The target is a PqqD family protein from Bacillales, or possibly one domain of it. Its binding site combines β-strands, neighboring helices and connecting loops, and mixes acidic side chains with nonpolar ones. The binder is a nanobody of 124 residues.

Target sequence: MKINPYVRTVDEDGEKVLFDTKRGLFYGIDEIGADIWMGIESGLDMDAIFTLMQHKYAGVSRQQLYIDIETFIAELKRSKLIKKR

Starting nanobody: QVQLVESGGGLVQAGGSLRLSCAASGFTFSLYTMGWYRQAPGKQRELVAAISRSGIIEYGDSVKGRFTISRGNAKNTVYLQMNSLSVEDTAVYYCARLPPGYIYGFGEEDFAYWGQGTQVTVSS

Here is the predicted structure of the unmutated complex.
């Protein structure tokens, strides 16, 4: 997974915002979305992101956390914020 | 099973205040972004306010400065304090559990879990 080169990350008043500079669109993400996004920025794959987030979000079932991460990544792809390898 | 039950709606005079509550059950409340949306007759449902698990808040432009969202994780409840109400605030107000990771821009309302709604009517 790779971030598209036209996407910028902006920190605004404690909020993390993704800016699609090609289409002029803004996307607000929460702390879970920010963790997933930072993992992708660091070059991590799905399994590595999931492993790191299991440690951080121990109160969430493993199945639910996996579904949440997978769903968010699929939406990042649909919105053209990330691309397939 | 996810359940969201809104309360606190009703009839109020312009310039008045109301406090909405949303009791949540069937999920780990403290881990999710919660929101309030509203729909006036003939209009699209619009974001009023959202609050993340850590307390990051977003408001719709028309309510900024007048409305305050908050959450009580120990009570599994999200609140909306509405002050300085005007006729334009008349709508059905819906509590939502937003999908994890999102606040805005993704069409995330298509994947939210919704309450039944509570009517707020502001008279002049």
């Amino acid at each position: 997974m790779k971030i598209n080169p036209y996407v910028r990350t902006v920190d605004e008043d404690g909020e993390k915002v993704l800016f699609d500079t090609k289409r002029g669109l803004f996307y607000g993400i929460d702390e879970i979305g920010a963790d997933i996004w930072m993992g992708i920025e660091s070059g991590l794959d799905m399994d590595a992101i999931f492993t790191l987030m299991q440690h951080k979000y121990a109160g969430v079932s493993r199945q639910q956390l996996y579904i949440d991460i997978e769903t968010f990544i699929a939406e990042l792809k649909r919105s053209k914020l990330i691309k397939k390898r | 099973q996810v359940q969201l039950v809104e309360s606190g709606g009703g009839l109020v005079q312009a310039g008045g205040s109301l406090r909405l509550s949303c009791a949540a059950s069937g999920f780990t409340f403290s881990l999710y972004t919660m929101g309030w949306y509203r729909q006036a007759p003939g209009k699209q449902r619009e974001l009023v306010a959202a609050i993340s698990r850590s307390g990051i808040i977003e408001y719709g432009d028309s309510v900024k400065g007048r409305f305050t969202i908050s959450r009580g994780n120990a009570k599994n409840t999200v609140y909306l304090q509405m002050n300085s109400l005007s006729v334009e605030d008349t709508a059905v107000y819906y509590c939502a559990r937003l999908p994890p990771g999102y606040i805005y821009g993704f069409g995330e309302e298509d994947f939210a879990y919704w309450g039944q709604g509570t009517q707020v009517t502001v008279s002049s």

Every structure and outcome described here is computed by a predictive model, and none has been measured. Residues are numbered sequentially along each chain, rather than by an antibody convention.

In the starting complex, the nanobody's CDR3 loop runs along target strand residues F26 to I29 and reaches the helix bearing F72 and E75. CDR2 lies by target E15 and E31, and CDR1 by target D30 and V60. Each trial makes one replacement in the working design, meaning the best design so far.

Trial 1 is Y102L, in CDR3. Given this replacement, the nanobody is predicted to bind about as well as before. Leucine rests against target F72 and E75 just as tyrosine does, which suggests that these contacts do not require an aromatic ring. Elsewhere, binder Y32, R53 and P99 gain contacts with target D68, D30 and T71, respectively, while binder T33 loses its hydrogen bond to D30. The working design stays as it is.

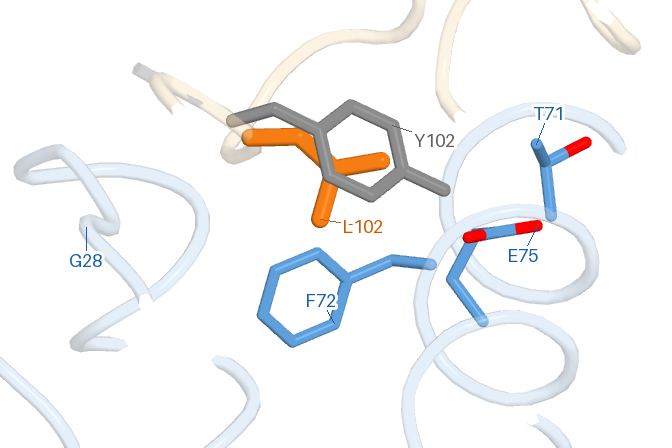
Y102L beside target T71, F72 and E75, with the old side chain in gray, the new one in orange and target residues in blue. Here and below, any dashes link polar atoms that lie close in one sampled model; a bond that most other predictions lack is treated as absent in the text.

Trial 2 tests S54R, in CDR2, which should come out behind the working design. Serine sits against target E31 and hydrogen-bonds to it through both backbone and side chain. Arginine offers a complementary charge, but the model cannot place this variant reliably. A long side chain may be a poor substitute for a hydroxyl at such close range.

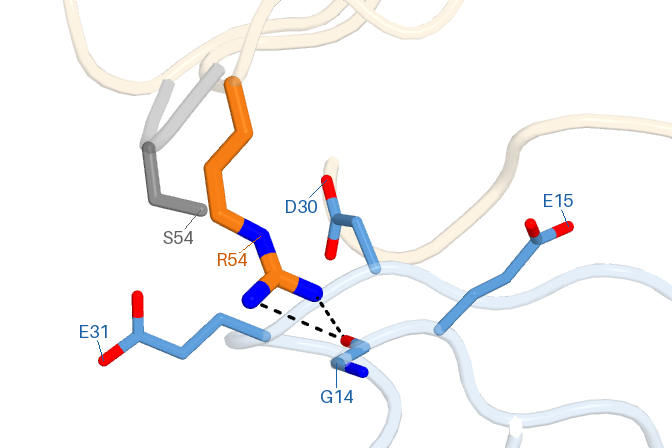
S54R with target E15, D30 and E31.

Trial 3 makes Y102K. Relative to the working design, it is expected to bind far worse. The tyrosine contacts target F72 and E75, whereas the lysine variant has no dependable placement. Since leucine is tolerated here, the likely need is for nonpolar bulk beside F72, which a charged, flexible lysine supplies poorly.

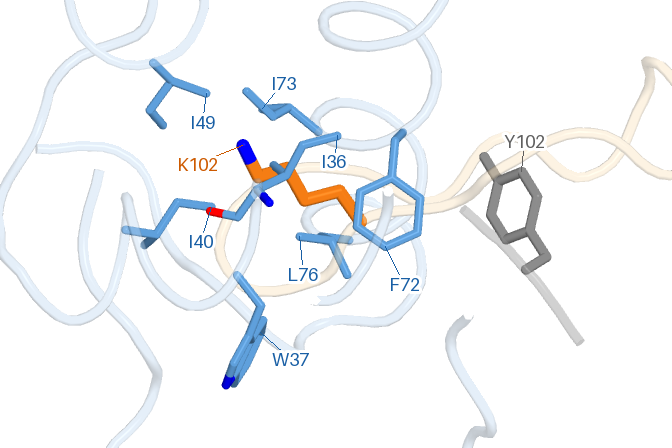
Y102K laid onto the earlier design's pose, with target F72, I73 and L76.

Trial 4 gives CDR3 the replacement F106Y, and predicted binding weakens. Phenylalanine nestles among target Y27, I29, E75, L76 and L81, while its backbone hydrogen-bonds to R78. The variant's arrangement is uncertain, but the added hydroxyl plausibly pays a price for shedding water in this mostly nonpolar pocket.

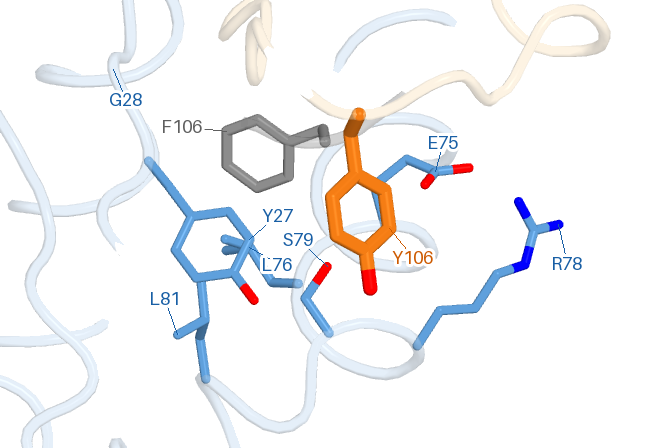
F106Y among target Y27, E75, L76, R78 and L81.

Trial 5 tests Y104I, also in CDR3, which should fall far behind the working design. Tyrosine lies across target F26, Y27 and G28, hydrogen-bonds to E15, and pairs its backbone with that of G28. No trustworthy complex emerges with isoleucine, which lacks both the broad ring and the hydroxyl that appear to suit this surface.

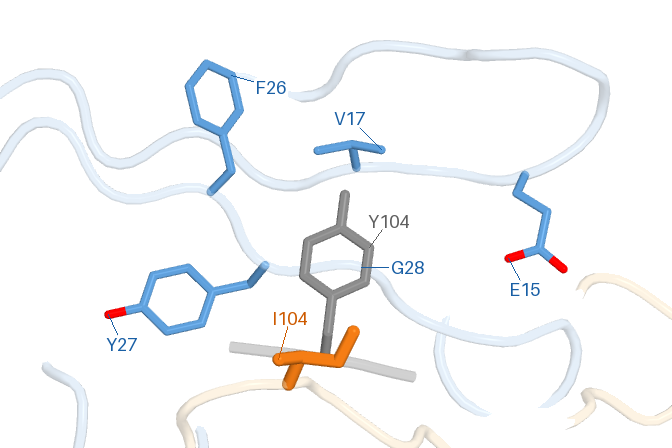
Y104I with target E15, F26, Y27 and G28.

Trial 6 makes Y104T. Compared with the working design, it is predicted to bind worse. Threonine has a hydroxyl, but is probably too short to reach target E15 or cover F26 and Y27 as tyrosine does. Its placement is unresolved, so the contacts cannot say why it costs less than isoleucine.

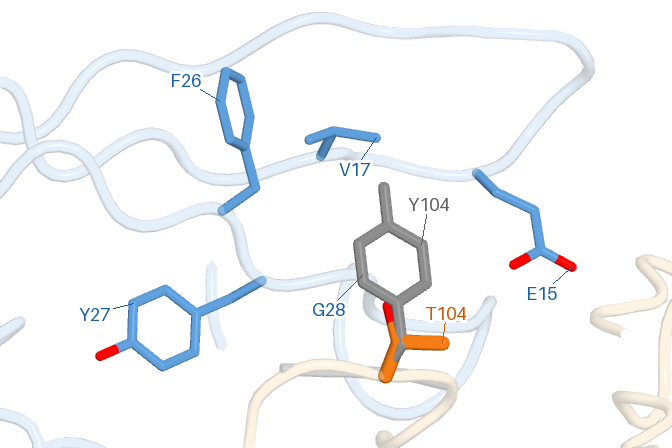
Y104T with target E15, V17, F26 and Y27.

Trial 7 introduces I103P into CDR3, and the nanobody is expected to bind far worse. Isoleucine lies along target G28, I29 and D30, with a main-chain hydrogen bond to G28. The model leaves the variant's position in doubt. Proline has no amide hydrogen and restricts the backbone, so it probably disrupts this strand-like pairing.

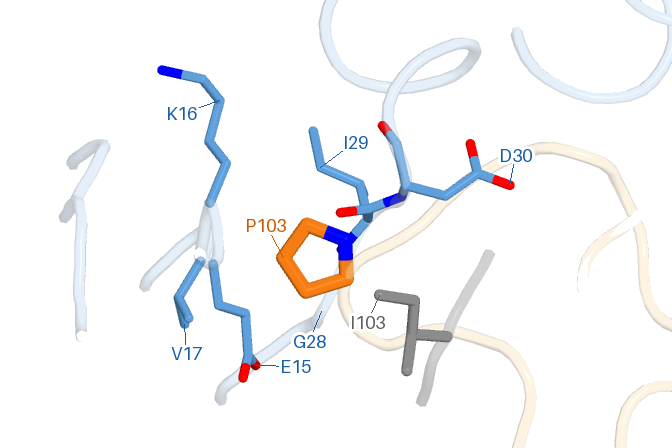
I103P laid onto the earlier design's pose, with target G28, I29 and D30.

Trial 8 tests Y32F, in CDR1, which should finish far behind the working design. Tyrosine only grazes target Q64 and D68, yet removing its hydroxyl leaves the model unable to settle on a complex. The hydroxyl may matter near these polar residues, although such faint contacts do not explain so large a loss.

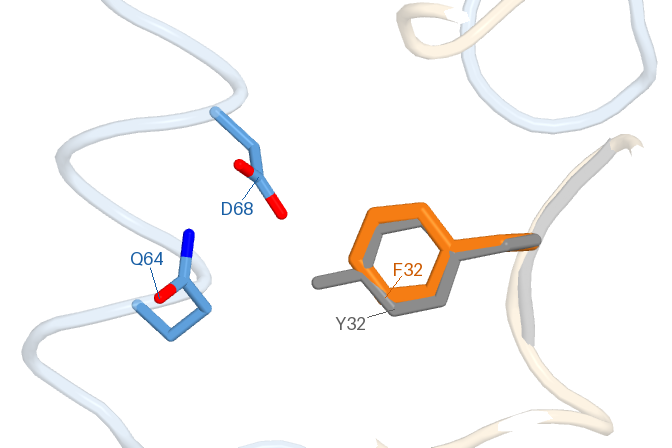
Y32F superimposed on the earlier design's pose, with target Q64 and D68.

Trial 9 makes Y32K. Relative to the working design, its predicted binding is far poorer. Lysine could in principle pair with target D68, which tyrosine just brushes, but no reliable structure supports this. Taken with Y32F, the result suggests that neither a ring alone nor a polar tip alone can stand in for tyrosine.

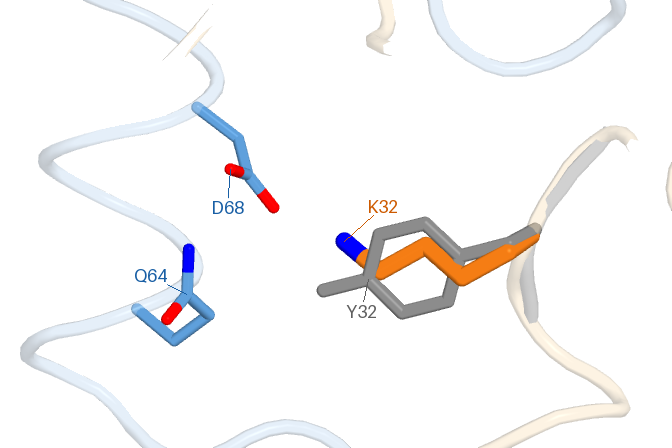
Y32K superimposed on the earlier design's pose, with target Q64 and D68.

Trial 10 gives CDR3 the replacement G105D, which is expected to weaken binding greatly. Glycine makes only glancing contact with target F26 and Y27, and the variant's contacts are uncertain. The loop may need glycine's backbone freedom between binder Y104 and F106, or may have no room there for a charged side chain.

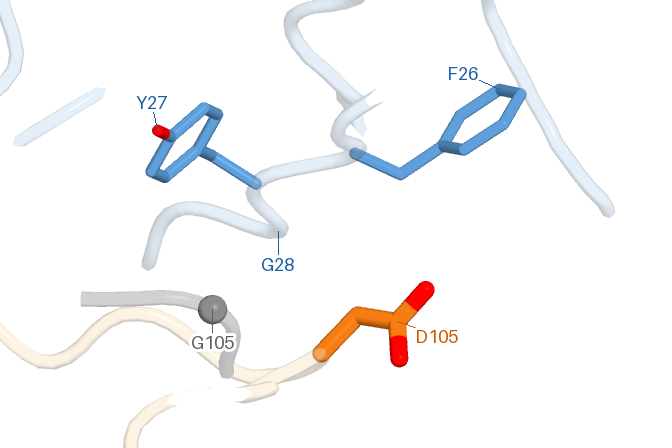
G105D beside target F26, Y27 and G28.

Trial 11 tests S52T, in CDR2, which should come out far ahead of the working design. Serine hydrogen-bonds to target E31. Threonine keeps that bond and also presses against target D30. Its extra methyl group plausibly fills a small gap, and its branching may hold the hydroxyl in position. S52T is carried forward into the working design.

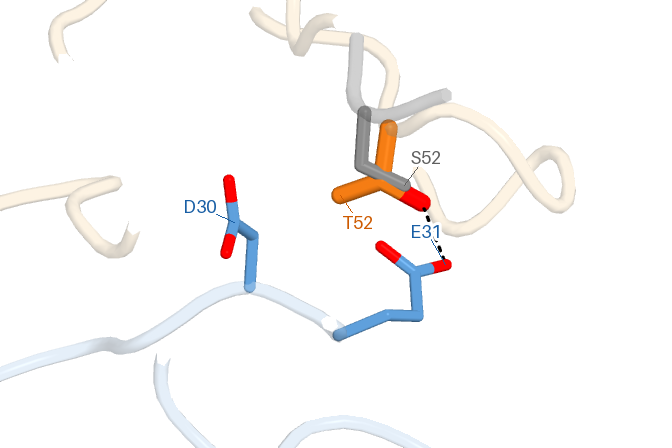
S52T beside target D30 and E31.

Trial 12 repeats S54R, now alongside T52. Against the updated working design, it is predicted to bind far worse. Arginine retains the backbone hydrogen bond and close contact with target E31, and exchanges serine's side-chain hydrogen bond for a salt bridge. Binder F106 also gains a backbone hydrogen bond to target R78. However, the arginine approaches the positive charge of target K56. That repulsion and the loss of serine's compact fit may outweigh the gains, so a salt bridge has to be judged with its surroundings.

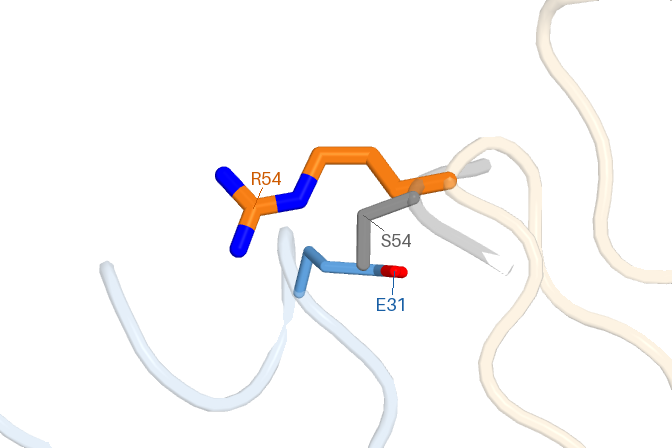
S54R beside target E31.

Trial 13 places P100R in CDR3, and the nanobody is expected to bind much more weakly. Proline fits against target I32 and D68, while the arginine variant cannot be positioned with confidence. Despite the acidic neighbor, a long cationic side chain probably fits badly where a compact ring shapes the loop.

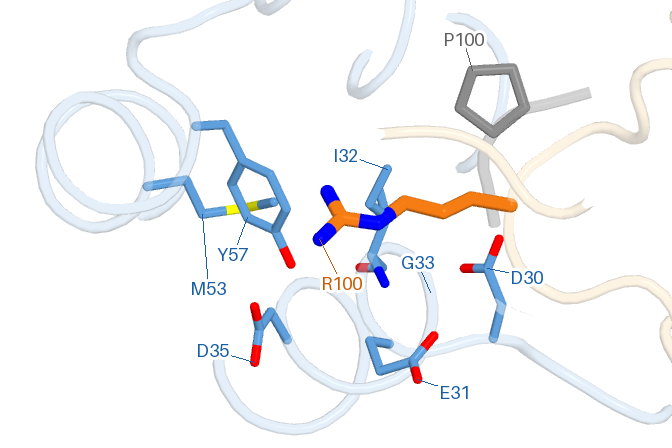
P100R laid onto the earlier design's pose, with target I32, D35, M53 and Y57.

Trial 14 tests P100Y, which should trail the working design by a wide margin. The model offers no dependable picture of what replaces proline's contacts with target I32 and D68. Because arginine and tyrosine differ in chemistry but fare alike, excess size or lost backbone rigidity is the likelier cause.

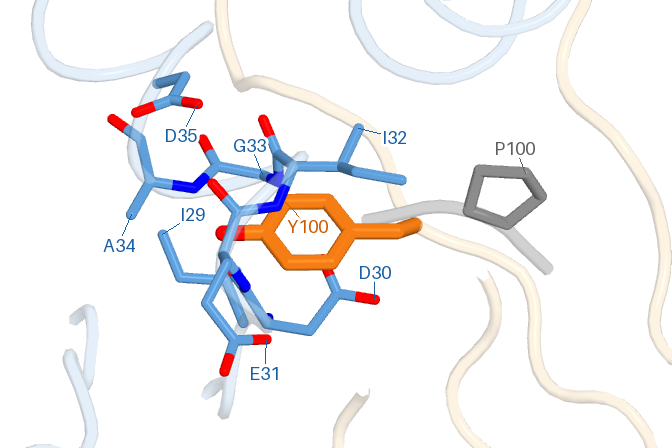
P100Y laid onto the earlier design's pose, with target D30, E31, I32 and G33.

Trial 15 makes Y104N. Relative to the working design, it is computed to bind far worse. Asparagine can form hydrogen bonds, but probably cannot span target F26 to G28 and reach E15 as tyrosine does, and its own contacts remain uncertain. Isoleucine, threonine and asparagine together point to a need for tyrosine's length and flat surface.

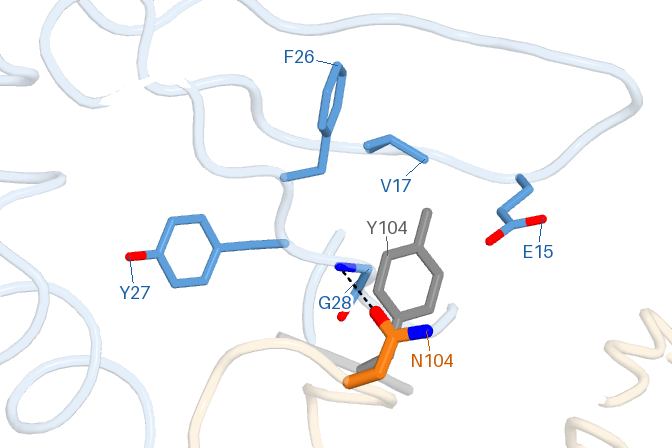
Y104N with target E15, F26, Y27 and G28.

Trial 16 returns to Y102L, this time with T52 present. Given this replacement, the nanobody is predicted to bind better. Leucine again preserves the contacts with target F72 and E75, and the differences lie elsewhere. Binder Y32 settles against target D68 and hydrogen-bonds to it, and binder P100 trades contact with target I32 for T71. Binder G101 loses a backbone hydrogen bond to target D30, though their main chains stay paired, and binder F106 loses contact with target E75.

The smaller leucine may let the nanobody seat itself more favorably against the helix. The same replacement is neutral in trial 1, so its value depends on the rest of the sequence. Y102L joins S52T in the working design.

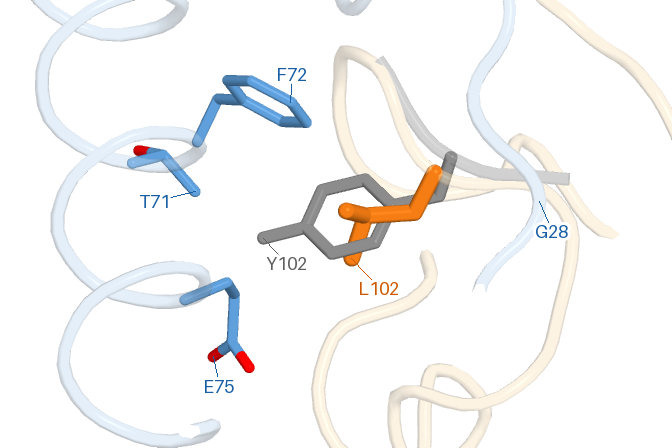
Y102L with target G28, T71, F72 and E75.

Trial 17 tests G101M, in CDR3, which should land far behind the working design. Glycine forms a main-chain hydrogen bond with target D30, and no convincing complex is found with methionine. Such a close approach between backbones probably leaves little space for a side chain.

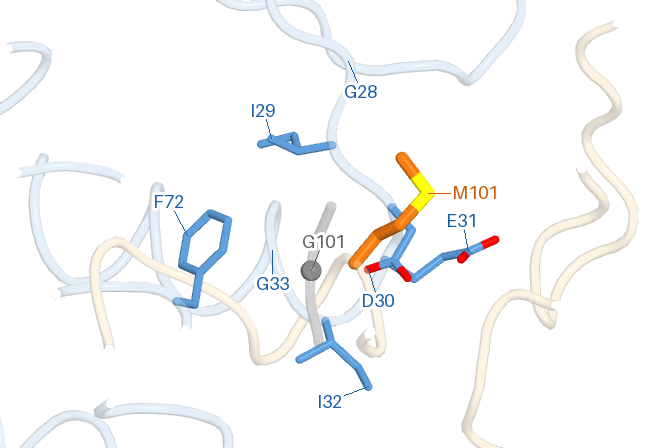
G101M superimposed on the earlier design's pose, with target I29, D30, G33 and F72.

Trial 18 makes F111L, in CDR3. Relative to the working design, it is expected to bind about the same. Phenylalanine touches target E75 and R78, whereas leucine reaches only E75, which suggests that the contact with R78 contributes little. The working design keeps F111.

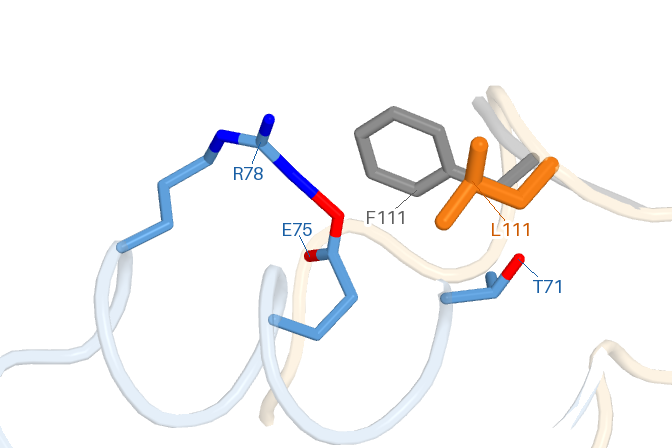
F111L with target T71, E75 and R78.

The best design in the series carries S52T and Y102L. It is predicted to bind far better than the starting nanobody, and its interface is modelled with confidence.

Final nanobody: QVQLVESGGGLVQAGGSLRLSCAASGFTFSLYTMGWYRQAPGKQRELVAAITRSGIIEYGDSVKGRFTISRGNAKNTVYLQMNSLSVEDTAVYYCARLPPGLIYGFGEEDFAYWGQGTQVTVSS

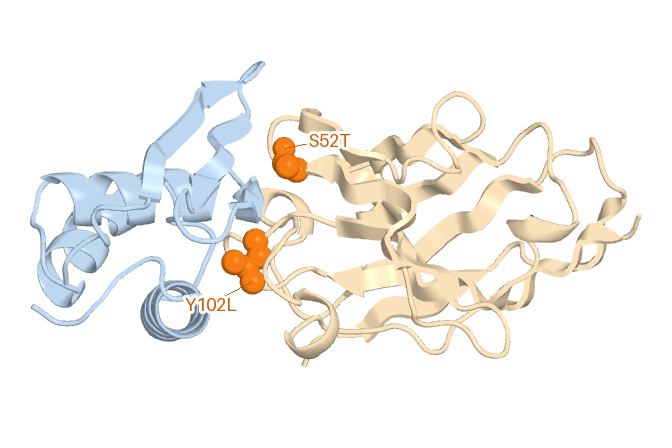
The whole final complex, with the target in pale blue, the binder in pale orange and the side chains changed by S52T and Y102L as orange spheres.

For this target, the predictions favor a CDR3 that pairs its backbone with target G28 and D30 through binder G101, I103 and Y104. The loop does best with proline at 100, glycine at 101 and 105, and a residue capable of strand pairing at 103. Its side chains then cover the adjoining surface: tyrosine at 104 spans the strand and reaches target E15, phenylalanine at 106 fills the nonpolar pocket, and leucine at 102 meets target F72. Binder position 111 accepts either phenylalanine or leucine.

Around this core, the predictions favor neutral hydroxyl groups as partners for the target's acids, with binder T52 and S54 at target E31 and binder Y32 at target D68. They disfavor lysine at binder positions 32 and 102 and arginine at 54 and 100, even though acidic residues lie nearby. They also weigh against bulk at 100 or 101, proline at 103, shorter side chains at 104, aspartate at 105 and a hydroxyl on the ring at 106.